A methionine on a helix of the target, a response regulator from Alphaproteobacteria, offers its flexible, nonpolar side chain to a binder. Other hydrophobic residues and an aspartate lie beside it, and a nearby loop carries an arginine. The binder is a nanobody of 115 residues, numbered sequentially rather than by an antibody scheme. All structures and binding effects here are computed, not measured.

Target sequence: MTDKPSLEGMRVLVVEDEMMVSMLIEDMLADLGCTVVGPASRLDEAIALAKEADLDCAVLDVNLGGQPIFPLADLLRERGAPFAFATGYGDAGLREVDRGSPVLQKPFREGDLARVLGELRAAAA

Starting nanobody: QVQLQESGGGLVQAGGSLRLSCAASGSISGVIYTTWYRQAPGKQREWVATMFSSGNTYYASSVEGRFTLSRDNAKNTVYLQMNSLKPEDTAVYYCNLHDLDGDYWGQGTQVTVSS

Backbone model:
């Protein structure tokens, strides 16, 4: 039996505009026992979910269809909801204020996602 | 390097079945997912179905209930069983494999469904 903390029941907002990446994250979250909030593919949709839904944390694509993710990051930070960034090739650098959030380099494995989610849960405590 | 070979396409009557194969060879670095896309003439390529390394499968609404993914890990092959085929399923079907090192595409296999 593994001693790794269970992620079961974590409600994770997924913000990603690429269908395959979104589906991959959903598949990994399902395997980890997490609940997907969203997913959202547009910034306005994601902001609405972040305001309305119960969530424990979020995974945010840095480049959401050419829109900067930072308004959502600011909202989540203001509300005390921890989050991680998912980054790919050519993504812009993160702001200084965002240095405390974990980063997932795409492509990533389920183990990478589990580690980051564990960090986010600990940060919420 | 990964090479993908699709096979199993052809001409079939509406209501018929075909099984497509996507065989991977070469230096495979831990498959993350295998996906089928299709492209009809004059149309954009559309997603059909994906199998993740977990074994979970996902389907476009237009094919759900009719198409089924399966795999044979010993042969590094993913299959797309296509049942109850319709003329609108006519397209070139492409296999895409994403592993730790890269994103690979096959050359495509033609599926033609006649009325």
């Amino acid at each position: 039996m593994t001693d790794k903390p269970s992620l079961e029941g974590m409600r994770v907002l997924v913000v990603e505009d690429e269908m395959m990446v979104s589906m991959l994250i959903e598949d990994m979250l399902a395997d980890l026992g997490c609940t997907v909030v969203g997913p959202a593919s547009r910034l306005d949709e994601a902001i609405a979910l972040a305001k309305e839904a119960d969530l424990d944390c979020a995974v945010l694509d840095v480049n959401l269809g050419g829109q900067p993710i930072f308004p959502l990051a600011d909202l989540l930070r203001e509300r005390g909801a921890p989050f991680a960034f998912a980054t790919g090739y050519g993504d812009a650098g993160l702001r200084e204020v965002d240095r405390g959030s974990p980063v997932l380099q795409k492509p990533f494995r389920e183990g990478d996602l589990a580690r980051v989610l564990g960090e986010l849960r600990a940060a919420a405590a | 390097q990964v090479q993908l070979q699709e096979s199993g396409g052809g001409l079939v009557q509406a209501g018929g079945s075909l099984r497509l194969s996507c065989a991977a060879s070469g230096s495979i670095s831990g498959v993350i997912y295998t996906t089928w896309y299709r492209q009809a003439p004059g149309k954009q390529r559309e997603w059909v179905a994906t199998m993740f390394s977990s074994g979970n499968t996902y389907y476009a609404s237009s094919v759900e209930g009719r198409f089924t993914l399966s795999r044979d890990n010993a042969k590094n092959t993913v299959y797309l069983q296509m049942n109850s085929l319709k003329p609108e399923d006519t397209a070139v079907y492409y296999c895409n494999l994403h592993d730790l090192d890269g994103d690979y595409w096959g050359q495509g296999t033609q599926v033609t469904v006649s009325s």

Each variant is compared with the parent sequence, the best design up to that point.

## Variant 1: Y33->L

In CDR1, binder Y33 rests against that methionine, target M20. With leucine in its place, predicted binding is greatly weakened. No reliable pose emerges, which suggests that hydrophobicity alone cannot stand in for the ring.

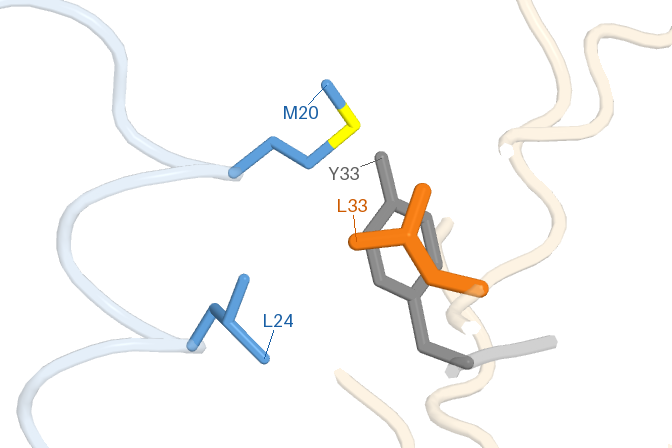
Y33->L near target M20 and L24, with the old side chain gray, the new one orange and target residues blue. Dashes in these pictures mark polar contacts in a single prediction; the text follows the consensus of the predictions, so the two can differ.

## Variant 2: Y33->A

Alanine removes the ring that meets target M20. Modelled binding worsens sharply. The binder has no dependable placement, probably because a methyl group cannot span the gap to the helix.

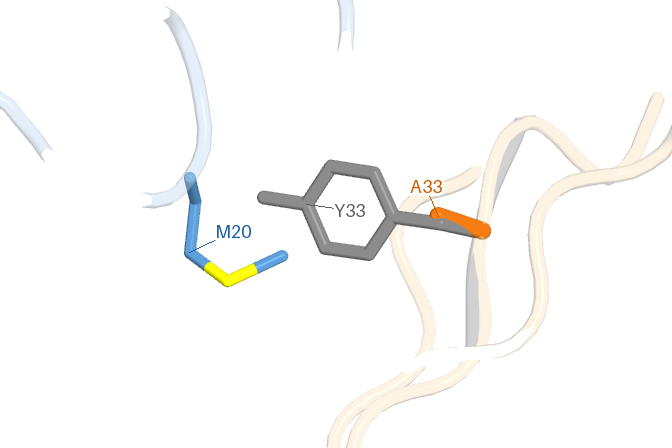
Y33->A laid onto the parent pose, beside target M20.

## Variant 3: Y33->V

Valine puts a short, branched side chain where tyrosine touches target M20. The binder is expected to bind far less avidly. Its pose is again uncertain, and valine plausibly lacks both the reach and the flat face of the ring.

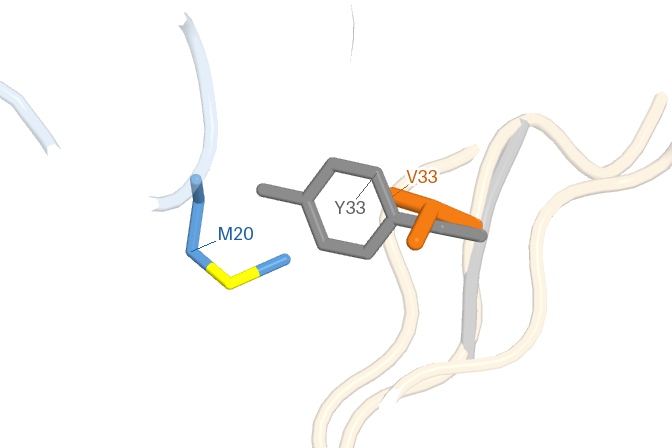
Y33->V superimposed on the parent pose, with target M20.

## Variant 4: I32->W

Binder I32 lies against target L24. Bearing tryptophan here, the binder is predicted to bind less strongly. The model does not settle on an arrangement; the indole may be too bulky for this spot.

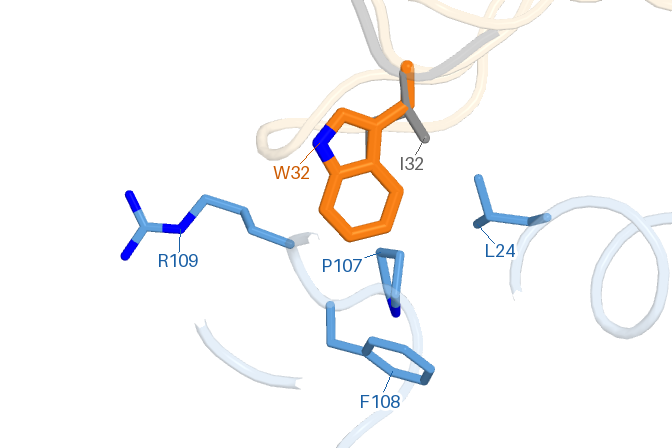
I32->W with target L24, P107, F108 and R109.

## Variant 5: I32->K + H98->Y

Binder I32 contacts target L24, while H98 in CDR3 has no steady partner. With both replaced, computed binding falls far below that of the parent sequence. No convincing pose results. A charge beside leucine could be costly, as could a larger ring at 98, but the effects cannot be separated.

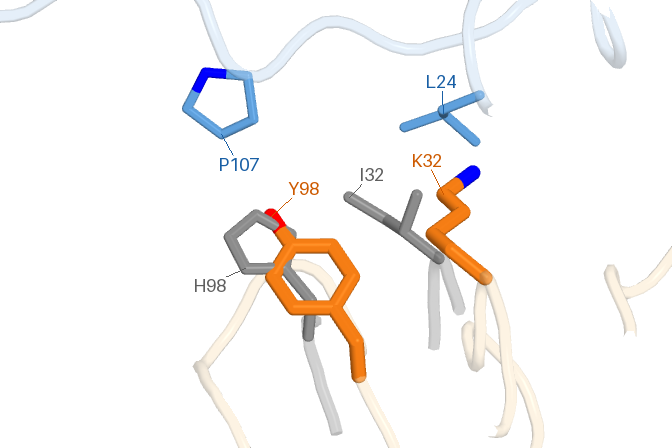
I32->K + H98->Y with target L24 and P107.

## Variant 6: Y33->R + Y58->H

Binder Y33 meets target M20, and binder Y58 in CDR2 leans on target M23 and D27, hydrogen bonding to the latter. Predicted binding worsens greatly. The complex is poorly defined. Arginine probably suits the nonpolar patch badly, and histidine may fall short of the aspartate.

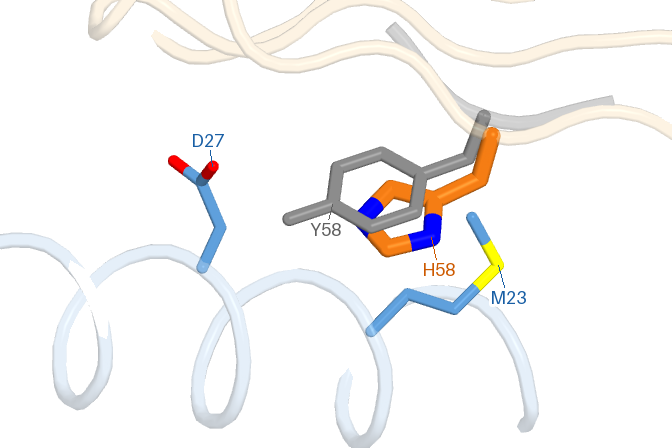
Y58->H laid onto the parent pose, with target M23 and D27.

## Variant 7: S54->L + Y58->L

Binder S54 and Y58 both hydrogen bond to target D27. With leucines here, the model suggests that the binder may well bind less avidly. No pose is trustworthy, but leucine cannot donate a hydrogen bond, so the carboxylate presumably loses partners.

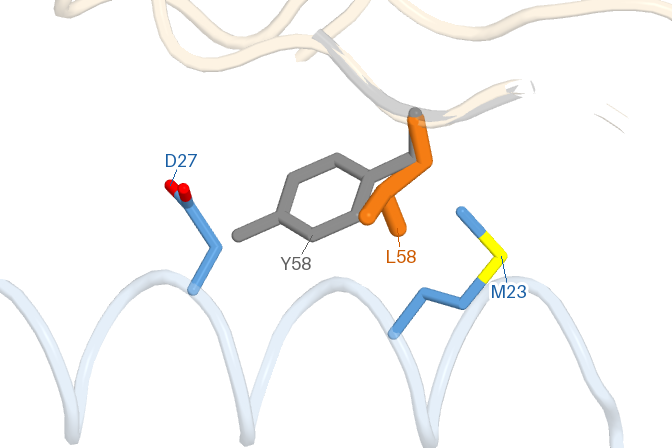
Y58->L superimposed on the parent pose, beside target M23 and D27.

## Variant 8: L100->T

Binder L100 in CDR3 only grazes target R109. Bearing threonine, the binder has about the same predicted strength, and the parent sequence is kept. T100 makes no lasting contact, and there was apparently little to lose.

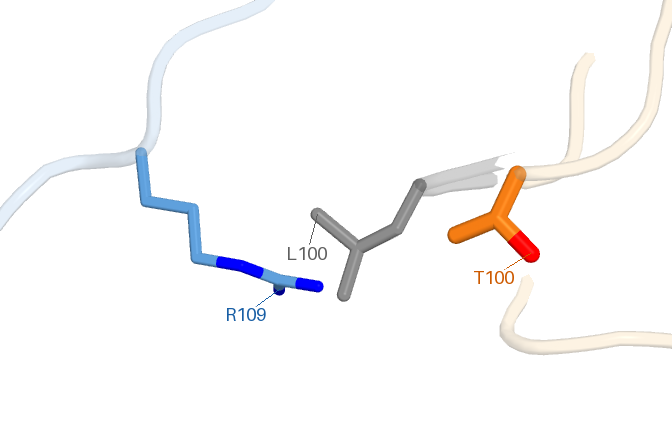
L100->T beside target R109.

## Variant 9: F52->K + N56->T

In CDR2, binder F52 covers target M23, L24 and D27, and binder N56 hydrogen bonds to that aspartate. The replacements leave computed binding much weaker. The binder finds no clear position. Although lysine could in principle pair with aspartate, losing the ring, the amide or both seems to cost more.

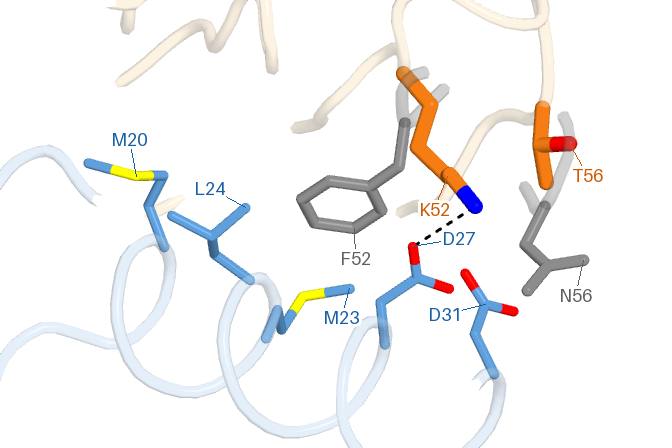
F52->K + N56->T with target M20, M23, L24, D27 and D31.

## Variant 10: T35->G

Binder T35 in CDR1 just brushes target M20. With glycine, predicted binding improves greatly, and this variant becomes the parent sequence. G35 has no steady contact itself, but binder Y33 now reaches target L24, binder F52 reaches target M20, and binder L100 settles on target P107. Removing the branched side chain probably lets the surfaces seat more closely.

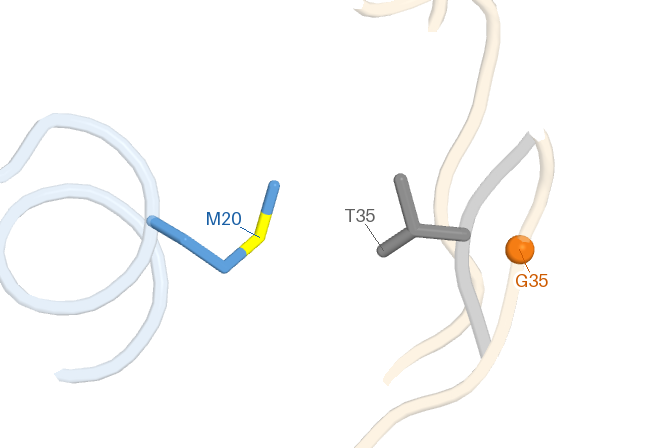
T35->G beside target M20.

## Variant 11: Y33->S

Binder Y33 now touches target M20 and L24. With serine, the binder is expected to bind far less avidly. No reliable pose remains, consistent with a small polar residue leaving these hydrophobic side chains uncovered.

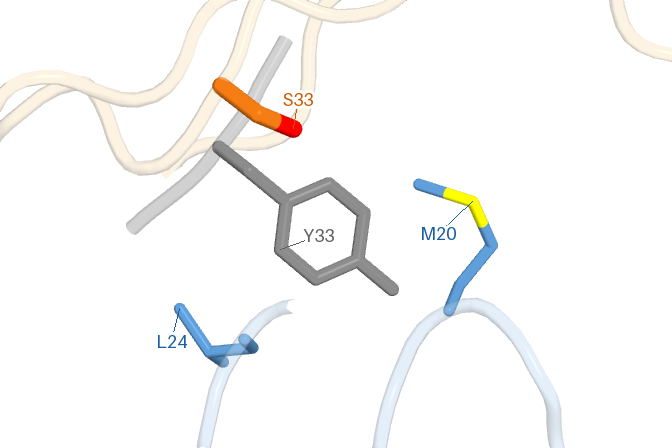
Y33->S with target M20 and L24.

## Variant 12: Y33->W

Tryptophan replaces the same tyrosine over target M20 and L24. The binder is predicted to bind more strongly, and W33 joins G35 in the parent sequence. The indole keeps both partners, and its broader face likely buries more of their nonpolar surface.

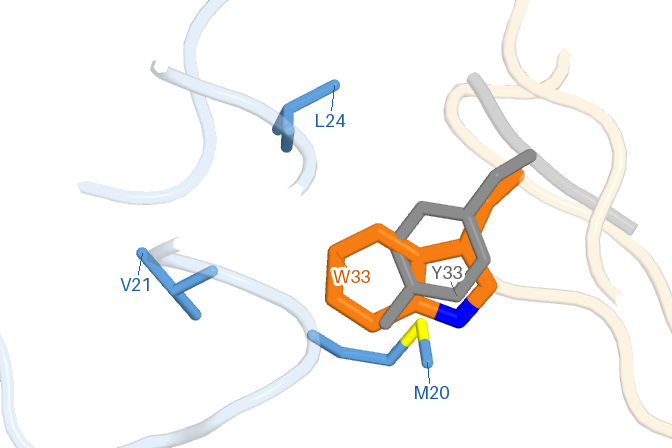
Y33->W with target M20, V21 and L24.

## Variant 13: T50->D + N56->Q

In CDR2, binder T50 touches target M20, and binder N56 hydrogen bonds to target D27. For this pair, modelled binding is severely weakened. The placement is uncertain. A carboxylate would be expensive to bury against methionine, and the longer glutamine may misplace its amide.

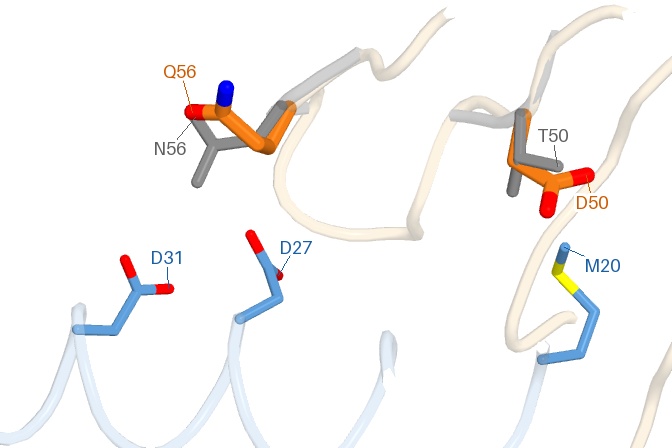
T50->D + N56->Q laid onto the parent pose, with target M20, D27 and D31.

## Variant 14: W33->N + L100->M

Binder W33 covers target M20 and L24, while binder L100 lies against target P107 and R109. Computed binding worsens steeply, with no well-defined complex. Loss of the aromatic ring is the likelier cause, given the earlier replacements at 33, though methionine may contribute.

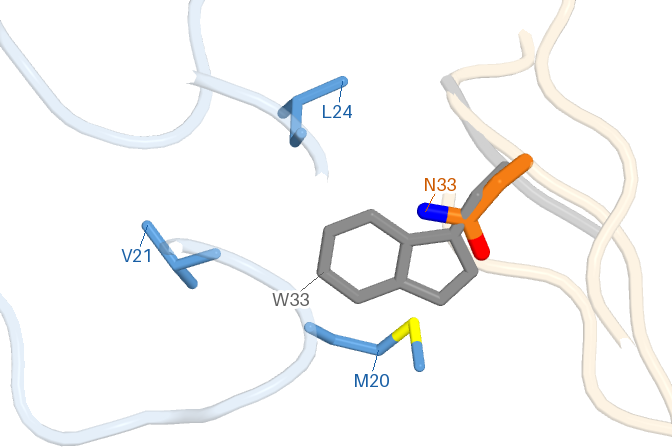
W33->N superimposed on the parent pose, with target M20, V21 and L24.

## Variant 15: S29->A + H98->L

Binder S29 in CDR1 has no regular partner, and binder H98 skims target P107. The variant is expected to bind more avidly, and both replacements enter the parent sequence. Their own contacts are unchanged, but binder D99 gains a salt bridge to target R109. A shift in CDR3 could explain this, although neither replacement can be credited alone.

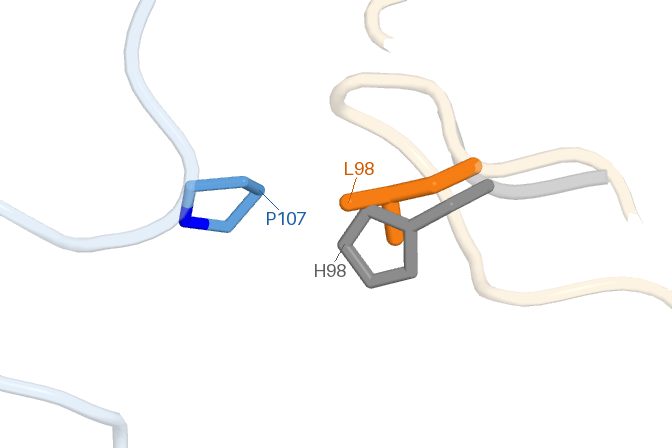
H98->L beside target P107.

## Variant 16: L98->W

Binder L98 makes only glancing contact with target P107. Bearing tryptophan, the binder is predicted to bind much less strongly, so leucine stays. W98 does press against the proline, but the salt bridge from binder D99 to target R109 disappears. The large ring may win its contact by displacing the loop.

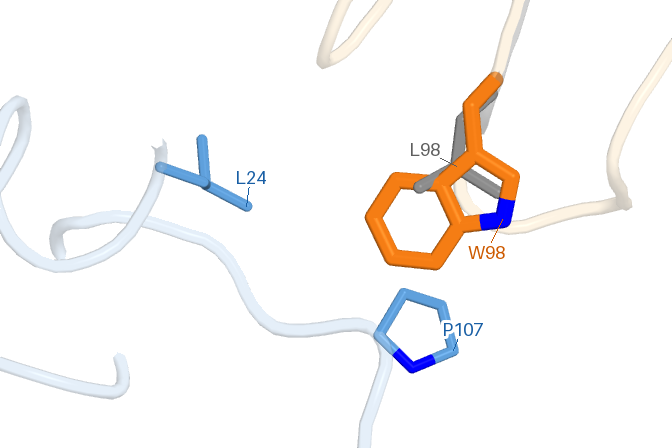
L98->W with target L24 and P107.

## The final design and its interface

The best design is variant 15, which carries S29->A + Y33->W + T35->G + H98->L. Its interface is modelled with confidence, and its predicted binding is far better than that of the starting nanobody.

Final sequence: QVQLQESGGGLVQAGGSLRLSCAASGSIAGVIWTGWYRQAPGKQREWVATMFSSGNTYYASSVEGRFTLSRDNAKNTVYLQMNSLKPEDTAVYYCNLLDLDGDYWGQGTQVTVSS

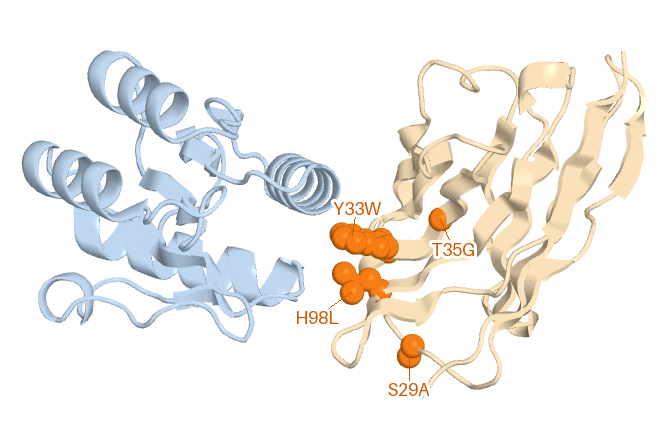
The final complex, with the target pale blue, the binder pale orange and side chains that differ from the start as orange spheres.

The predictions favor aromatic cover over the target's hydrophobic helix. Binder W33 lies on target M20, V21 and L24, and tryptophan is the best residue tried at that position, followed by tyrosine. Binder I32, T50, F52 and the framework residue W47 extend the cover, while glycine at 35 appears to leave room for a close fit.

Around this patch, the favored design meets target D27 with hydrogen bond donors at binder S54, N56 and Y58. Target R109 pairs with the binder's acidic D99 and the backbone of G30, and binder L100 rests along target P107, F108 and R109. Leucine at binder 98 is favored in combination with alanine at 29.

The predictions argue against nonaromatic residues at binder 33 and against tryptophan at 32 or 98. With less certainty, because those replacements come in pairs, they also argue against placing charges at binder 32, 50 or 52 and against disturbing the donors around target D27.